# Antibody Fv variants against a bacterial plasmid stabilization system protein

The target was a bacterial plasmid stabilization system protein: MHVKWLRTALKNLDDELEYIAREDHELAVKIYAHIQDAVDNLKQFPDSSRPGRIFGTRELVISRYNYLIPYRVREDVVEILRVFHTSRKQPIKW

The starting Fv, numbered sequentially along each chain: VH: QVQLQESGPGLVKPSETLSLTCTVSGFSVSDHLLHWVRQAPGKGLEWLGVIIYNGGTTYNTPFTSRLTISVDTSKNQFSLKLSSVTAADTAVYYCARRELGAFDHWGQGTLVTVSS VL: EIVLTQSPDFQSVTPKEKVTITCRASQSVGNYLHWYQQKPDQSPKLLIKHASELESGIPSRFSGSGSGTDFTLTINSLEAEDAATYYCQQSESALNTFGQGTKLEIK

Predicted starting complex, target first:
């Protein structure tokens, strides 16, 4: 089971880490480490997250830092679709 | 097969800069947190710092003024530079991959001796 | 900084005996505590992750327990090849730290 980040998901992650790092770069690394660990856990448990709002997707919830990560499983690949901060308004369509 | 390998000069003069490269195969440097750890002869493991894919770093407190870690995603490599070295910086230097918080793969280590 | 203090620093042990090594964290690390074995002139080798998860390929005589601040590595029936130095490491903080190490020797 492999993880693949879609380009949009990487941009979401880059923007979020840049936002945090303006005030606290150590926190940005810590949040990235936590997000990466949670995503890596999907390699072993791809169906452990709640069903997503879009058919065929699931949503990984990262409560500690308020992130929501929609993903889908295609054969032996976990595709990371977006990274949303749950305290900010999420797009209706994505 | 996951592999990490350190390379660089084994002898560095005092006050100069220690420079090492870790070459990675079997995974992408973009997909993991990448660490440097050292061990002085007869001593314990000392964590130096971490880099992520976008160049973000965190360094152990004693090293914040002398340590630079960098990543080259196109070459699948990451690097360490430690400036103004002294005999206290003589150690085996390891690069390591983080997965789920643990260091699951380590390079073989390279001894760097700081001596006149 | 999270300081990890191992105990004992050194232990001389007899084969077939049960060995216990402890690691105490200066503040809670949850289950983000990992154990390594290092033999002379070798790289550290991951044994246990997340306090109690045995790494693939590690003999079942090794086990880990604990959470928060107090952690234990156990070797249930010591073998001669287990003579090594053992380290704990925490990953709760972005500033990772190692314990000072516990050296096991065979009597």
């Amino acid at each position: 089971m492999h993880v693949k980040w879609l380009r949009t998901a990487l941009k979401n992650l880059d923007d979020e880490l840049e936002y945090i790092a303006r005030e606290d770069h150590e926190l940005a690394v810590k949040i990235y480490a936590h997000i990466q660990d949670a995503v890596d856990n999907l390699k072993q448990f791809p169906d452990s997250s709640r069903p997503g709002r879009i058919f065929g997707t699931r949503e990984l919830v990262i409560s500690r830092y308020n992130y929501l990560i929609p993903y889908r499983v295609r054969e032996d690949v976990v595709e990371i679709l977006r990274v949303f901060h749950t305290s900010r308004k999420q797009p209706i369509k994505w | 097969q996951v592999q990490l390998q350190e390379s660089g000069p084994g002898l560095v003069k005092p006050s100069e800069t220690l420079s090492l490269t870790c070459t990675v195969s079997g995974f992408s440097v973009s997909d993991h947190l990448l660490h440097w750890v050292r061990q002085a002869p007869g001593k314990g493991l000392e964590w130096l710092g971490v880099i992520i894919y976008n160049g973000g770093t965190t360094y152990n407190t004693p090293f914040t003024s002398r340590l630079t870690i960098s990543v080259d995603t196109s070459k699948n490599q990451f690097s360490l530079k430690l400036s103004s070295v002294t005999a206290a910086d003589t150690a085996v230097y390891y690069c390591a991959r983080r997965e789920l918080g643990a260091f699951d793969h380590w390079g073989q280590g390279t001894l760097v001796t700081v001596s006149s | 900084e999270i300081v990890l203090t191992q105990s004992p620093d050194f232990q001389s042990v007899t084969p077939k005996e049960k060995v216990t090594i402890t690691c105490r964290a200066s503040q809670s690390v949850g289950n983000y505590l990992h154990w390594y074995q290092q033999k002379p002139d070798q790289s550290p080798k991951l044994l246990i992750k997340h306090a109690s998860e045995l790494e693939s390929g590690i003999p079942s005589r090794f086990s880990g327990s604990g959470s928060g601040t107090d952690f234990t590595l156990t070797i249930n029936s010591l073998e001669a090849e287990d003579a090594a130095t053992y380290y704990c490491q925490q990953s709760e903080s972005a500033l990772n730290t190692f314990g000072q190490g516990t050296k096991l020797e065979i009597k």

Every structure and binding outcome described here came from computation, and none was measured.

## The CDR-L3 and CDR-H3 side

The first candidate changed light-chain Glu92 to Ser, at a residue that formed salt bridges with target Lys30 and Arg64. It was predicted to bind much more weakly than the start, which remained the working design. No reliable bound structure emerged, but a short, neutral serine probably could not replace a carboxylate facing basic side chains.

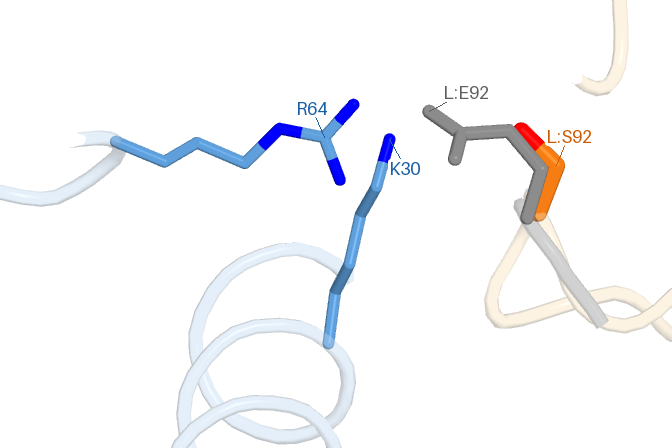
Light-chain Glu92 (gray) to Ser (orange), with target Lys30 and Arg64 in blue. These views use one predicted model apiece and draw its polar contacts as dashes; the text counts only contacts that most of the models share.

Heavy-chain Gly101 to Asn altered a CDR-H3 residue that only grazed target Asp37. Predicted binding became far weaker, and the complex was too uncertain to read contacts from. Glycine takes little space and allows unusual backbone angles, and the loop may have depended on either property.

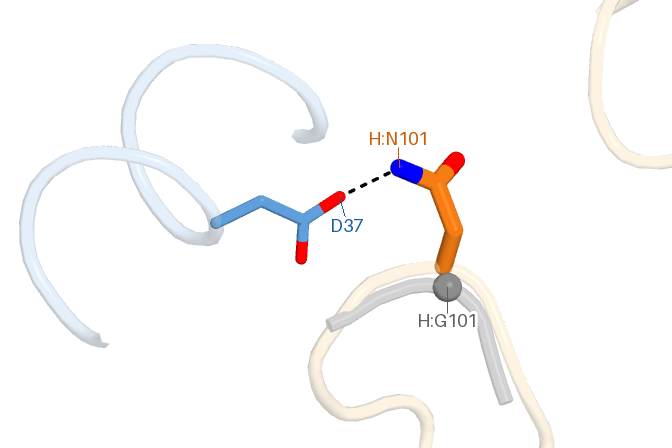
Heavy-chain Gly101 to Asn, beside target Asp37.

## CDR-H2 near target Val29

Heavy-chain Gly56 to Arg put a long, charged side chain where the glycine had lightly touched target Val29. The candidate was predicted to bind about as tightly as the working design and was not kept. The arginine formed a salt bridge with target Glu18 and lay against Ala21. The cost of ordering and partly desolvating it may have cancelled those gains.

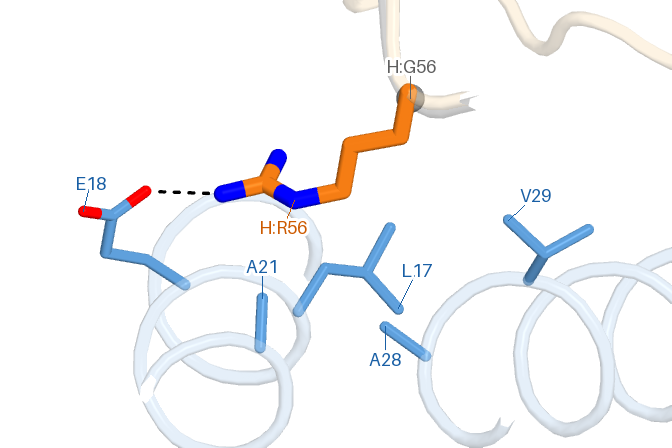
Heavy-chain Gly56 to Arg, with target Leu17, Glu18, Ala21, Ala28 and Val29.

Next door, heavy-chain Thr57 to Leu replaced a residue in faint contact with target His25 and Val29. Much weaker binding was predicted. The Fv could not be placed with confidence, so added bulk and the missing hydroxyl were only possible causes.

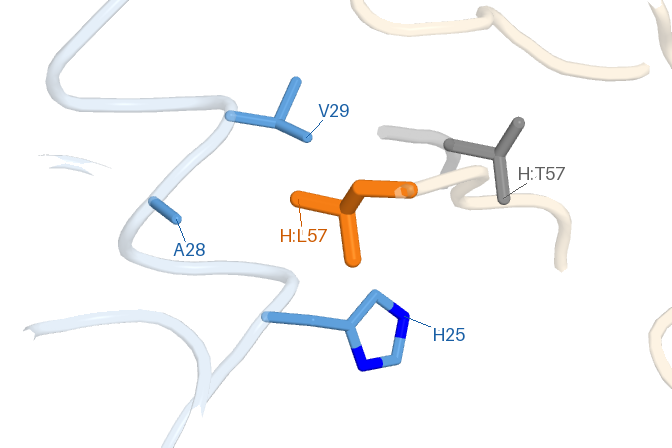
Heavy-chain Thr57 to Leu, overlaid on the working design's pose near target His25, Ala28 and Val29.

## The heavy-chain loops along target His25 to Asn41

Heavy-chain Glu99 to Tyr changed a CDR-H3 residue whose negative charge sat close to that of target Asp40. This candidate was predicted to bind much more tightly and became the working design. The tyrosine rested against target Asp40, so the swap probably traded repulsion for packing. Elsewhere, heavy-chain Ile52 gained contact with target Val29, while light-chain Glu92 lost its salt bridge to target Lys30.

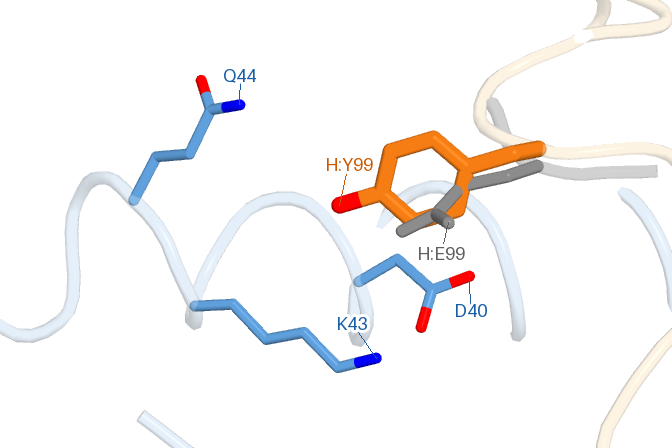
Heavy-chain Glu99 to Tyr, with target Asp40, Lys43 and Gln44.

The next candidate combined heavy-chain Leu33 to Asp with heavy-chain Gly101 to Lys. The leucine had packed against target Tyr32, Ala33 and Gln36, and the glycine backbone by then hydrogen-bonded to target Asp37. The pair was predicted to bind far more weakly, with no dependable pose. Burying a charge in place of the leucine or crowding CDR-H3 could have been responsible, but the effects were not separated.

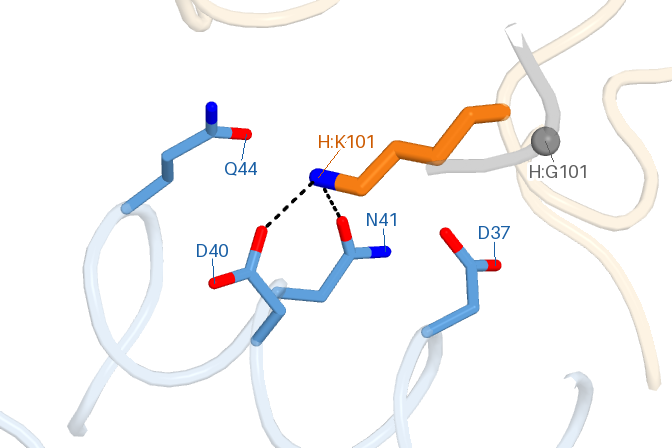
Heavy-chain Gly101 to Lys, with target Asp37, Asp40, Asn41 and Gln44.

Heavy-chain Thr57 to Trp introduced a large aromatic ring where threonine just brushed target Val29. The prediction was for much weaker binding. No trustworthy pose was obtained, though tryptophan, like leucine, may have been too large for this part of the loop.

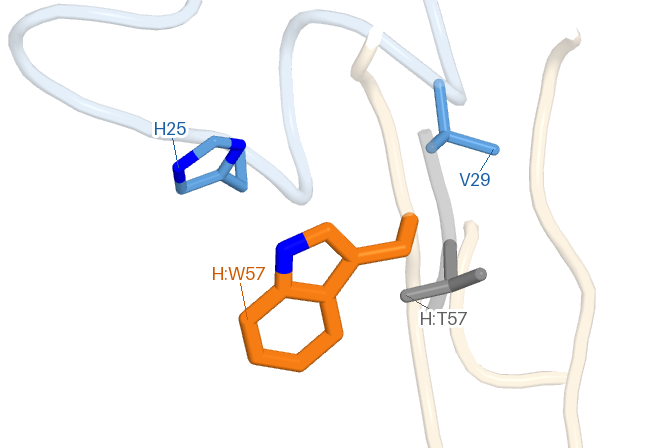
Heavy-chain Thr57 to Trp, near target His25 and Val29.

Heavy-chain Tyr99 to Asn exchanged the ring lying on target Asp40 for a small, neutral amide. This variant was predicted to bind much more weakly. Asparagine hardly reached target Asp40, heavy-chain Leu100 lost its packing against target Asp40 and Asn41, and heavy-chain Arg98 lost a hydrogen bond to the backbone of target Ala33. Tyrosine therefore seemed to offer more than charge removal, perhaps by helping to seat the whole loop.

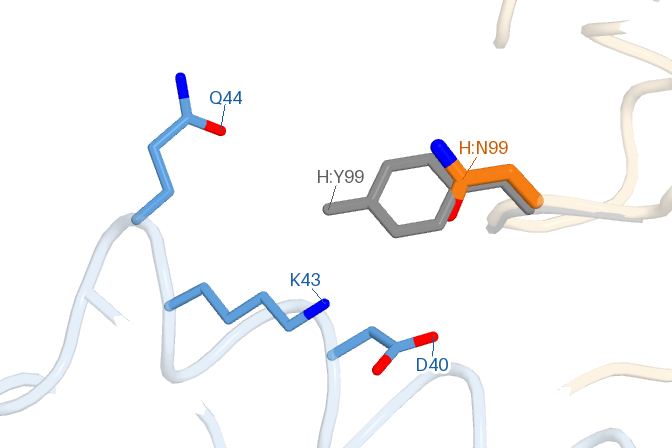
Heavy-chain Tyr99 to Asn, with target Asp40, Lys43 and Gln44.

Heavy-chain Thr57 to Ile kept the branched shape of the residue skimming target Val29. Binding was predicted to be far weaker, and the bound arrangement was uncertain. Leucine, tryptophan and isoleucine all added bulk and removed the hydroxyl, which suggested that threonine's size or polarity supported the loop. Its sparse target contacts did not explain the losses.

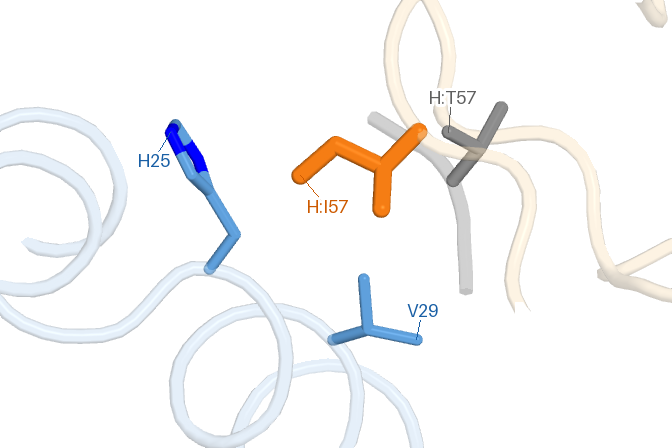
Heavy-chain Thr57 to Ile, overlaid on the working design's pose near target His25 and Val29.

## Polar contacts at target Asp14, Asp37 and Arg64

Heavy-chain Tyr53 to Met replaced a CDR-H2 residue that packed against target Leu13, Leu17 and Tyr32 and hydrogen-bonded to Asp14. The candidate was predicted to bind much more weakly. Its contacts could not be assigned, but flexible methionine plausibly supplied neither the broad surface of the ring nor a substitute for its hydroxyl.

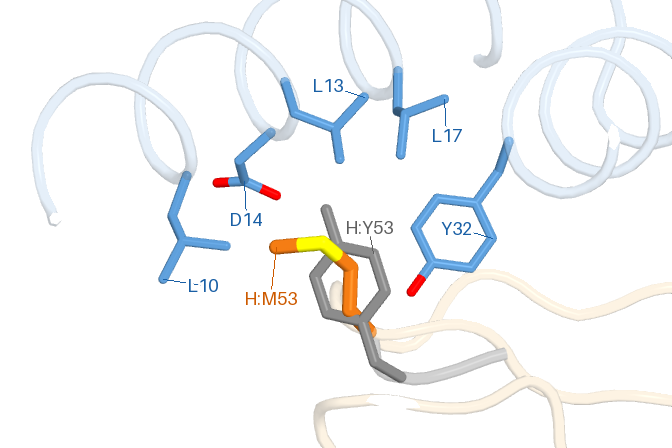
Heavy-chain Tyr53 to Met, among target Leu10, Leu13, Asp14, Leu17 and Tyr32.

Heavy-chain Arg98 to Lys was paired with light-chain Glu92 to Gln. The arginine had formed a salt bridge with target Asp37 and a hydrogen bond to the Ala33 backbone, while the glutamate paired with target Arg64. Together the swaps gave far weaker predicted binding and no reliable structure. Lysine keeps the charge but has fewer hydrogen-bond donors, and glutamine keeps the shape but drops the charge, so either swap or both could have mattered.

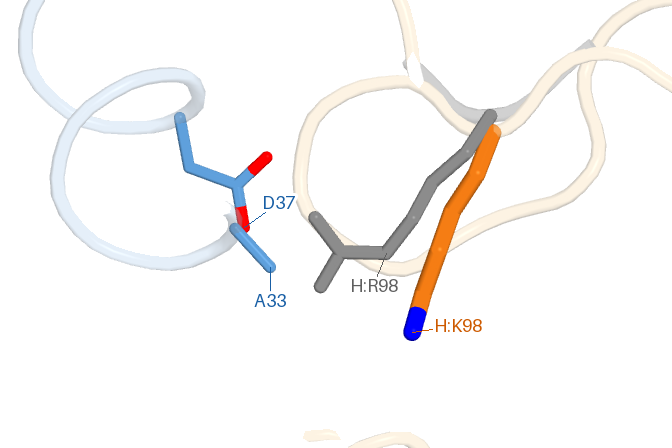
Heavy-chain Arg98 to Lys, overlaid on the working design's pose beside target Ala33 and Asp37.

## The nonpolar surface around target Leu17 and Tyr32

Heavy-chain Gly56 to Ile returned to the glycine that lay just within reach of target Val29. Predicted to bind more tightly, this candidate became the working design. Isoleucine covered target Leu17, Ala21 and Ala28, a nonpolar patch that probably suited it better than it had suited arginine.

Nearby heavy-chain contacts also shifted. Asn54 took over the hydrogen bond to target Asp14 from heavy-chain Tyr53, the heavy-chain Thr57 backbone bonded to target His25, and heavy-chain Arg98 packed against target Ala33. Heavy-chain Leu33 and Ile52 lost their packing against target Gln36 and Val29, respectively.

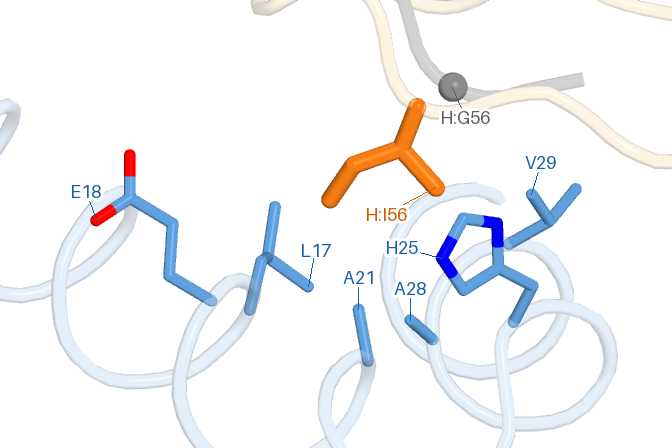
Heavy-chain Gly56 to Ile, with target Leu17, Glu18, Ala21, His25, Ala28 and Val29.

Heavy-chain Ile52 to Met came with heavy-chain Gly101 to Arg. The isoleucine had rested on target Tyr32, and the glycine backbone had bonded to target Asp37. The combination was predicted to bind more weakly. Methionine reached target Leu17 and Val29 as well as Tyr32, but arginine only grazed target Asp37, without the backbone bond. Heavy-chain Ile56 lost its packing against target Ala28, as did heavy-chain Leu100 against target Asp40. A disturbed CDR-H3 would fit the earlier swaps of this glycine, although methionine may have contributed.

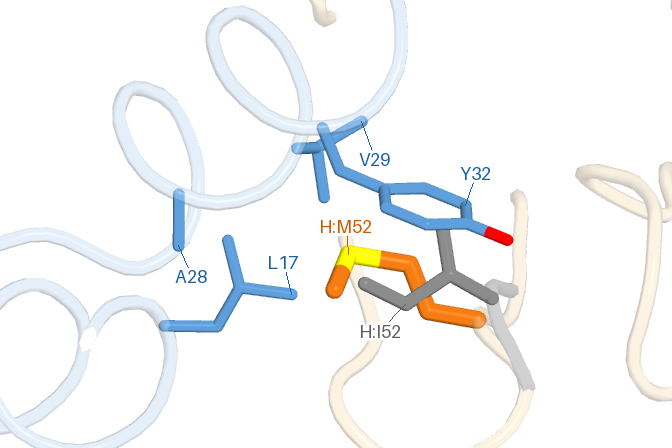
Heavy-chain Ile52 to Met, with target Leu17, Ala28, Val29 and Tyr32.

Heavy-chain Leu33 to Phe enlarged the CDR-H1 side chain that sat against target Tyr32 and Ala33. Predicted binding was much weaker. The ring kept both contacts and added target Gln36, and CDR-H2 gained some packing, but heavy-chain Gly101 lost its backbone bond to target Asp37. The extra bulk may have displaced CDR-H3, though the contacts did not fully explain so large a loss.

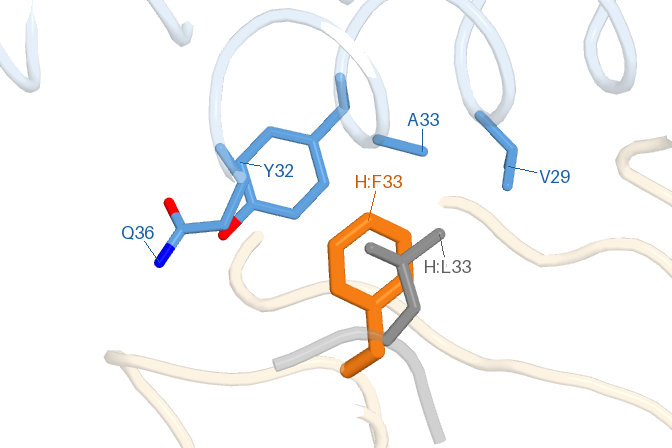
Heavy-chain Leu33 to Phe, with target Val29, Tyr32, Ala33 and Gln36.

## The edge at target Glu26

Heavy-chain Thr58 to Arg placed a positive charge where threonine had packed against target Glu26. The variant was predicted to bind more weakly. Arginine formed a salt bridge with target Glu26 and touched His25, and light-chain Ser93 and the Ala94 backbone gained hydrogen bonds to that glutamate. However, light-chain Leu95 lost its packing there, and light-chain Glu92 lost its salt bridge to target Arg64. The rearrangement apparently cost more than the new bonds returned.

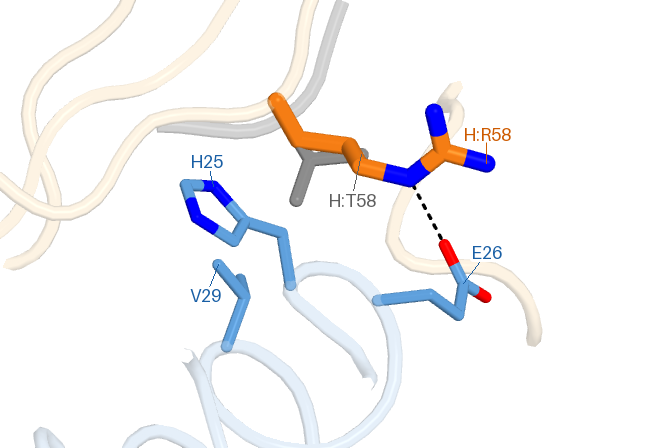
Heavy-chain Thr58 to Arg, with target His25, Glu26 and Val29.

Another candidate joined heavy-chain Thr58 to Ala with heavy-chain Phe103 to Leu. The threonine lay against target Glu26, whereas the CDR-H3 phenylalanine had no consistent target contact. Tighter binding was predicted, and both swaps entered the working design. Alanine only brushed target Glu26 and Val29, and leucine made no stable contact. Heavy-chain Tyr53 packed against target Asp14 and took back the hydrogen bond from heavy-chain Asn54, while heavy-chain Arg98 lost its packing against target Ala33. The benefit may have come indirectly from how the loops settled, and neither swap could be credited alone.

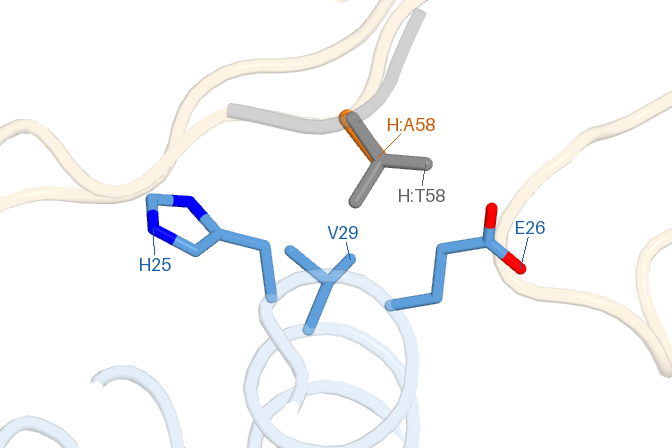
Heavy-chain Thr58 to Ala, with target His25, Glu26 and Val29.

## The CDR-H1 rim

Heavy-chain Ser30 to Asp added a charge at a residue in marginal contact with target Tyr32. Predicted binding was essentially unchanged, and the swap was not carried forward. Aspartate made the same faint contact, probably leaving its charge in solvent.

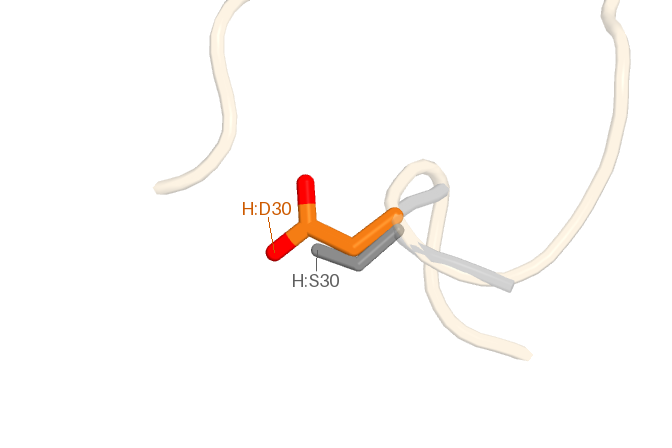
Heavy-chain Ser30 to Asp, with no target residue close enough to be drawn.

Heavy-chain His32 to Tyr changed another residue that skimmed target Tyr32. This candidate was predicted to bind about as tightly as the working design, which was retained. The new ring only grazed target Lys43, so it likely buried little additional surface.

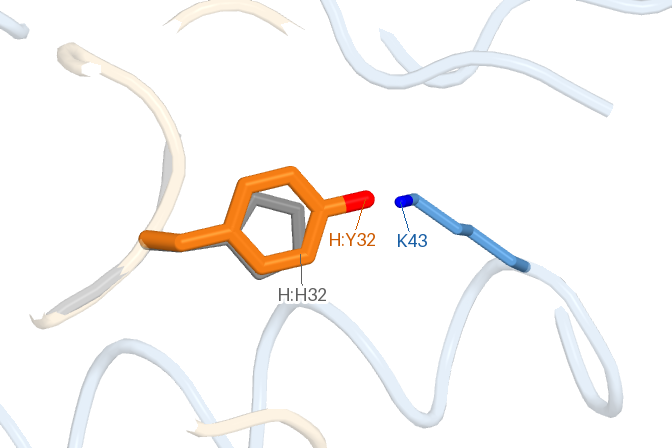
Heavy-chain His32 to Tyr, near target Lys43.

## The whole interface

The best design carried the heavy-chain swaps Gly56 to Ile, Thr58 to Ala, Glu99 to Tyr and Phe103 to Leu. It was predicted to bind much more tightly than the start, and its interface was modelled with confidence.

Its sequence was: VH: QVQLQESGPGLVKPSETLSLTCTVSGFSVSDHLLHWVRQAPGKGLEWLGVIIYNGITAYNTPFTSRLTISVDTSKNQFSLKLSSVTAADTAVYYCARRYLGALDHWGQGTLVTVSS VL: EIVLTQSPDFQSVTPKEKVTITCRASQSVGNYLHWYQQKPDQSPKLLIKHASELESGIPSRFSGSGSGTDFTLTINSLEAEDAATYYCQQSESALNTFGQGTKLEIK

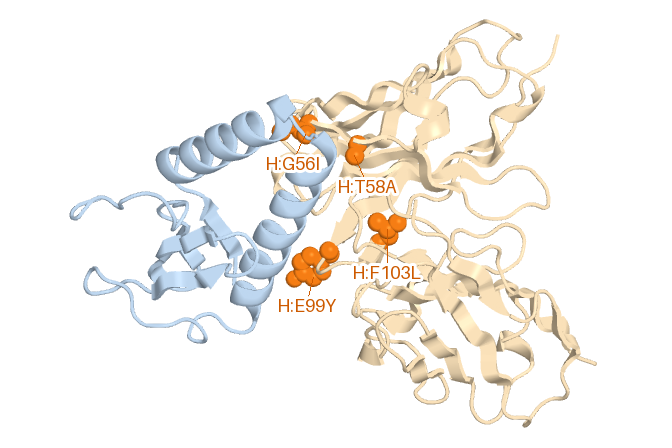
The final complex, with the target in pale blue, the Fv in pale orange and the side chains that differ from the start as orange spheres.

The predictions favored close nonpolar packing on the target helices bearing Leu13, Leu17, Ala21, Ala28, Tyr32 and Ala33. On the heavy chain, this meant aliphatic side chains at Leu33, Ile52 and Ile56, and a ring at Tyr53 with a hydroxyl for target Asp14. Against target Asp37 and Asp40, they favored a positive heavy-chain Arg98, a neutral aromatic Tyr99, a packing Leu100 and a Gly101 whose backbone could approach closely. An acidic light-chain Glu92 suited target Lys30 and Arg64. Heavy-chain position 57 did best as threonine, and heavy-chain Ala58 and Leu103 were supported only as a pair.

The predictions argued against an acid facing target Asp40, a side chain at heavy-chain position 101, larger hydrophobic residues at heavy-chain positions 33 and 57, and arginine at heavy-chain position 58. Added salt bridges at the edge did not tighten predicted binding, whereas replacing a like charge with a packing ring and covering a nonpolar patch both did.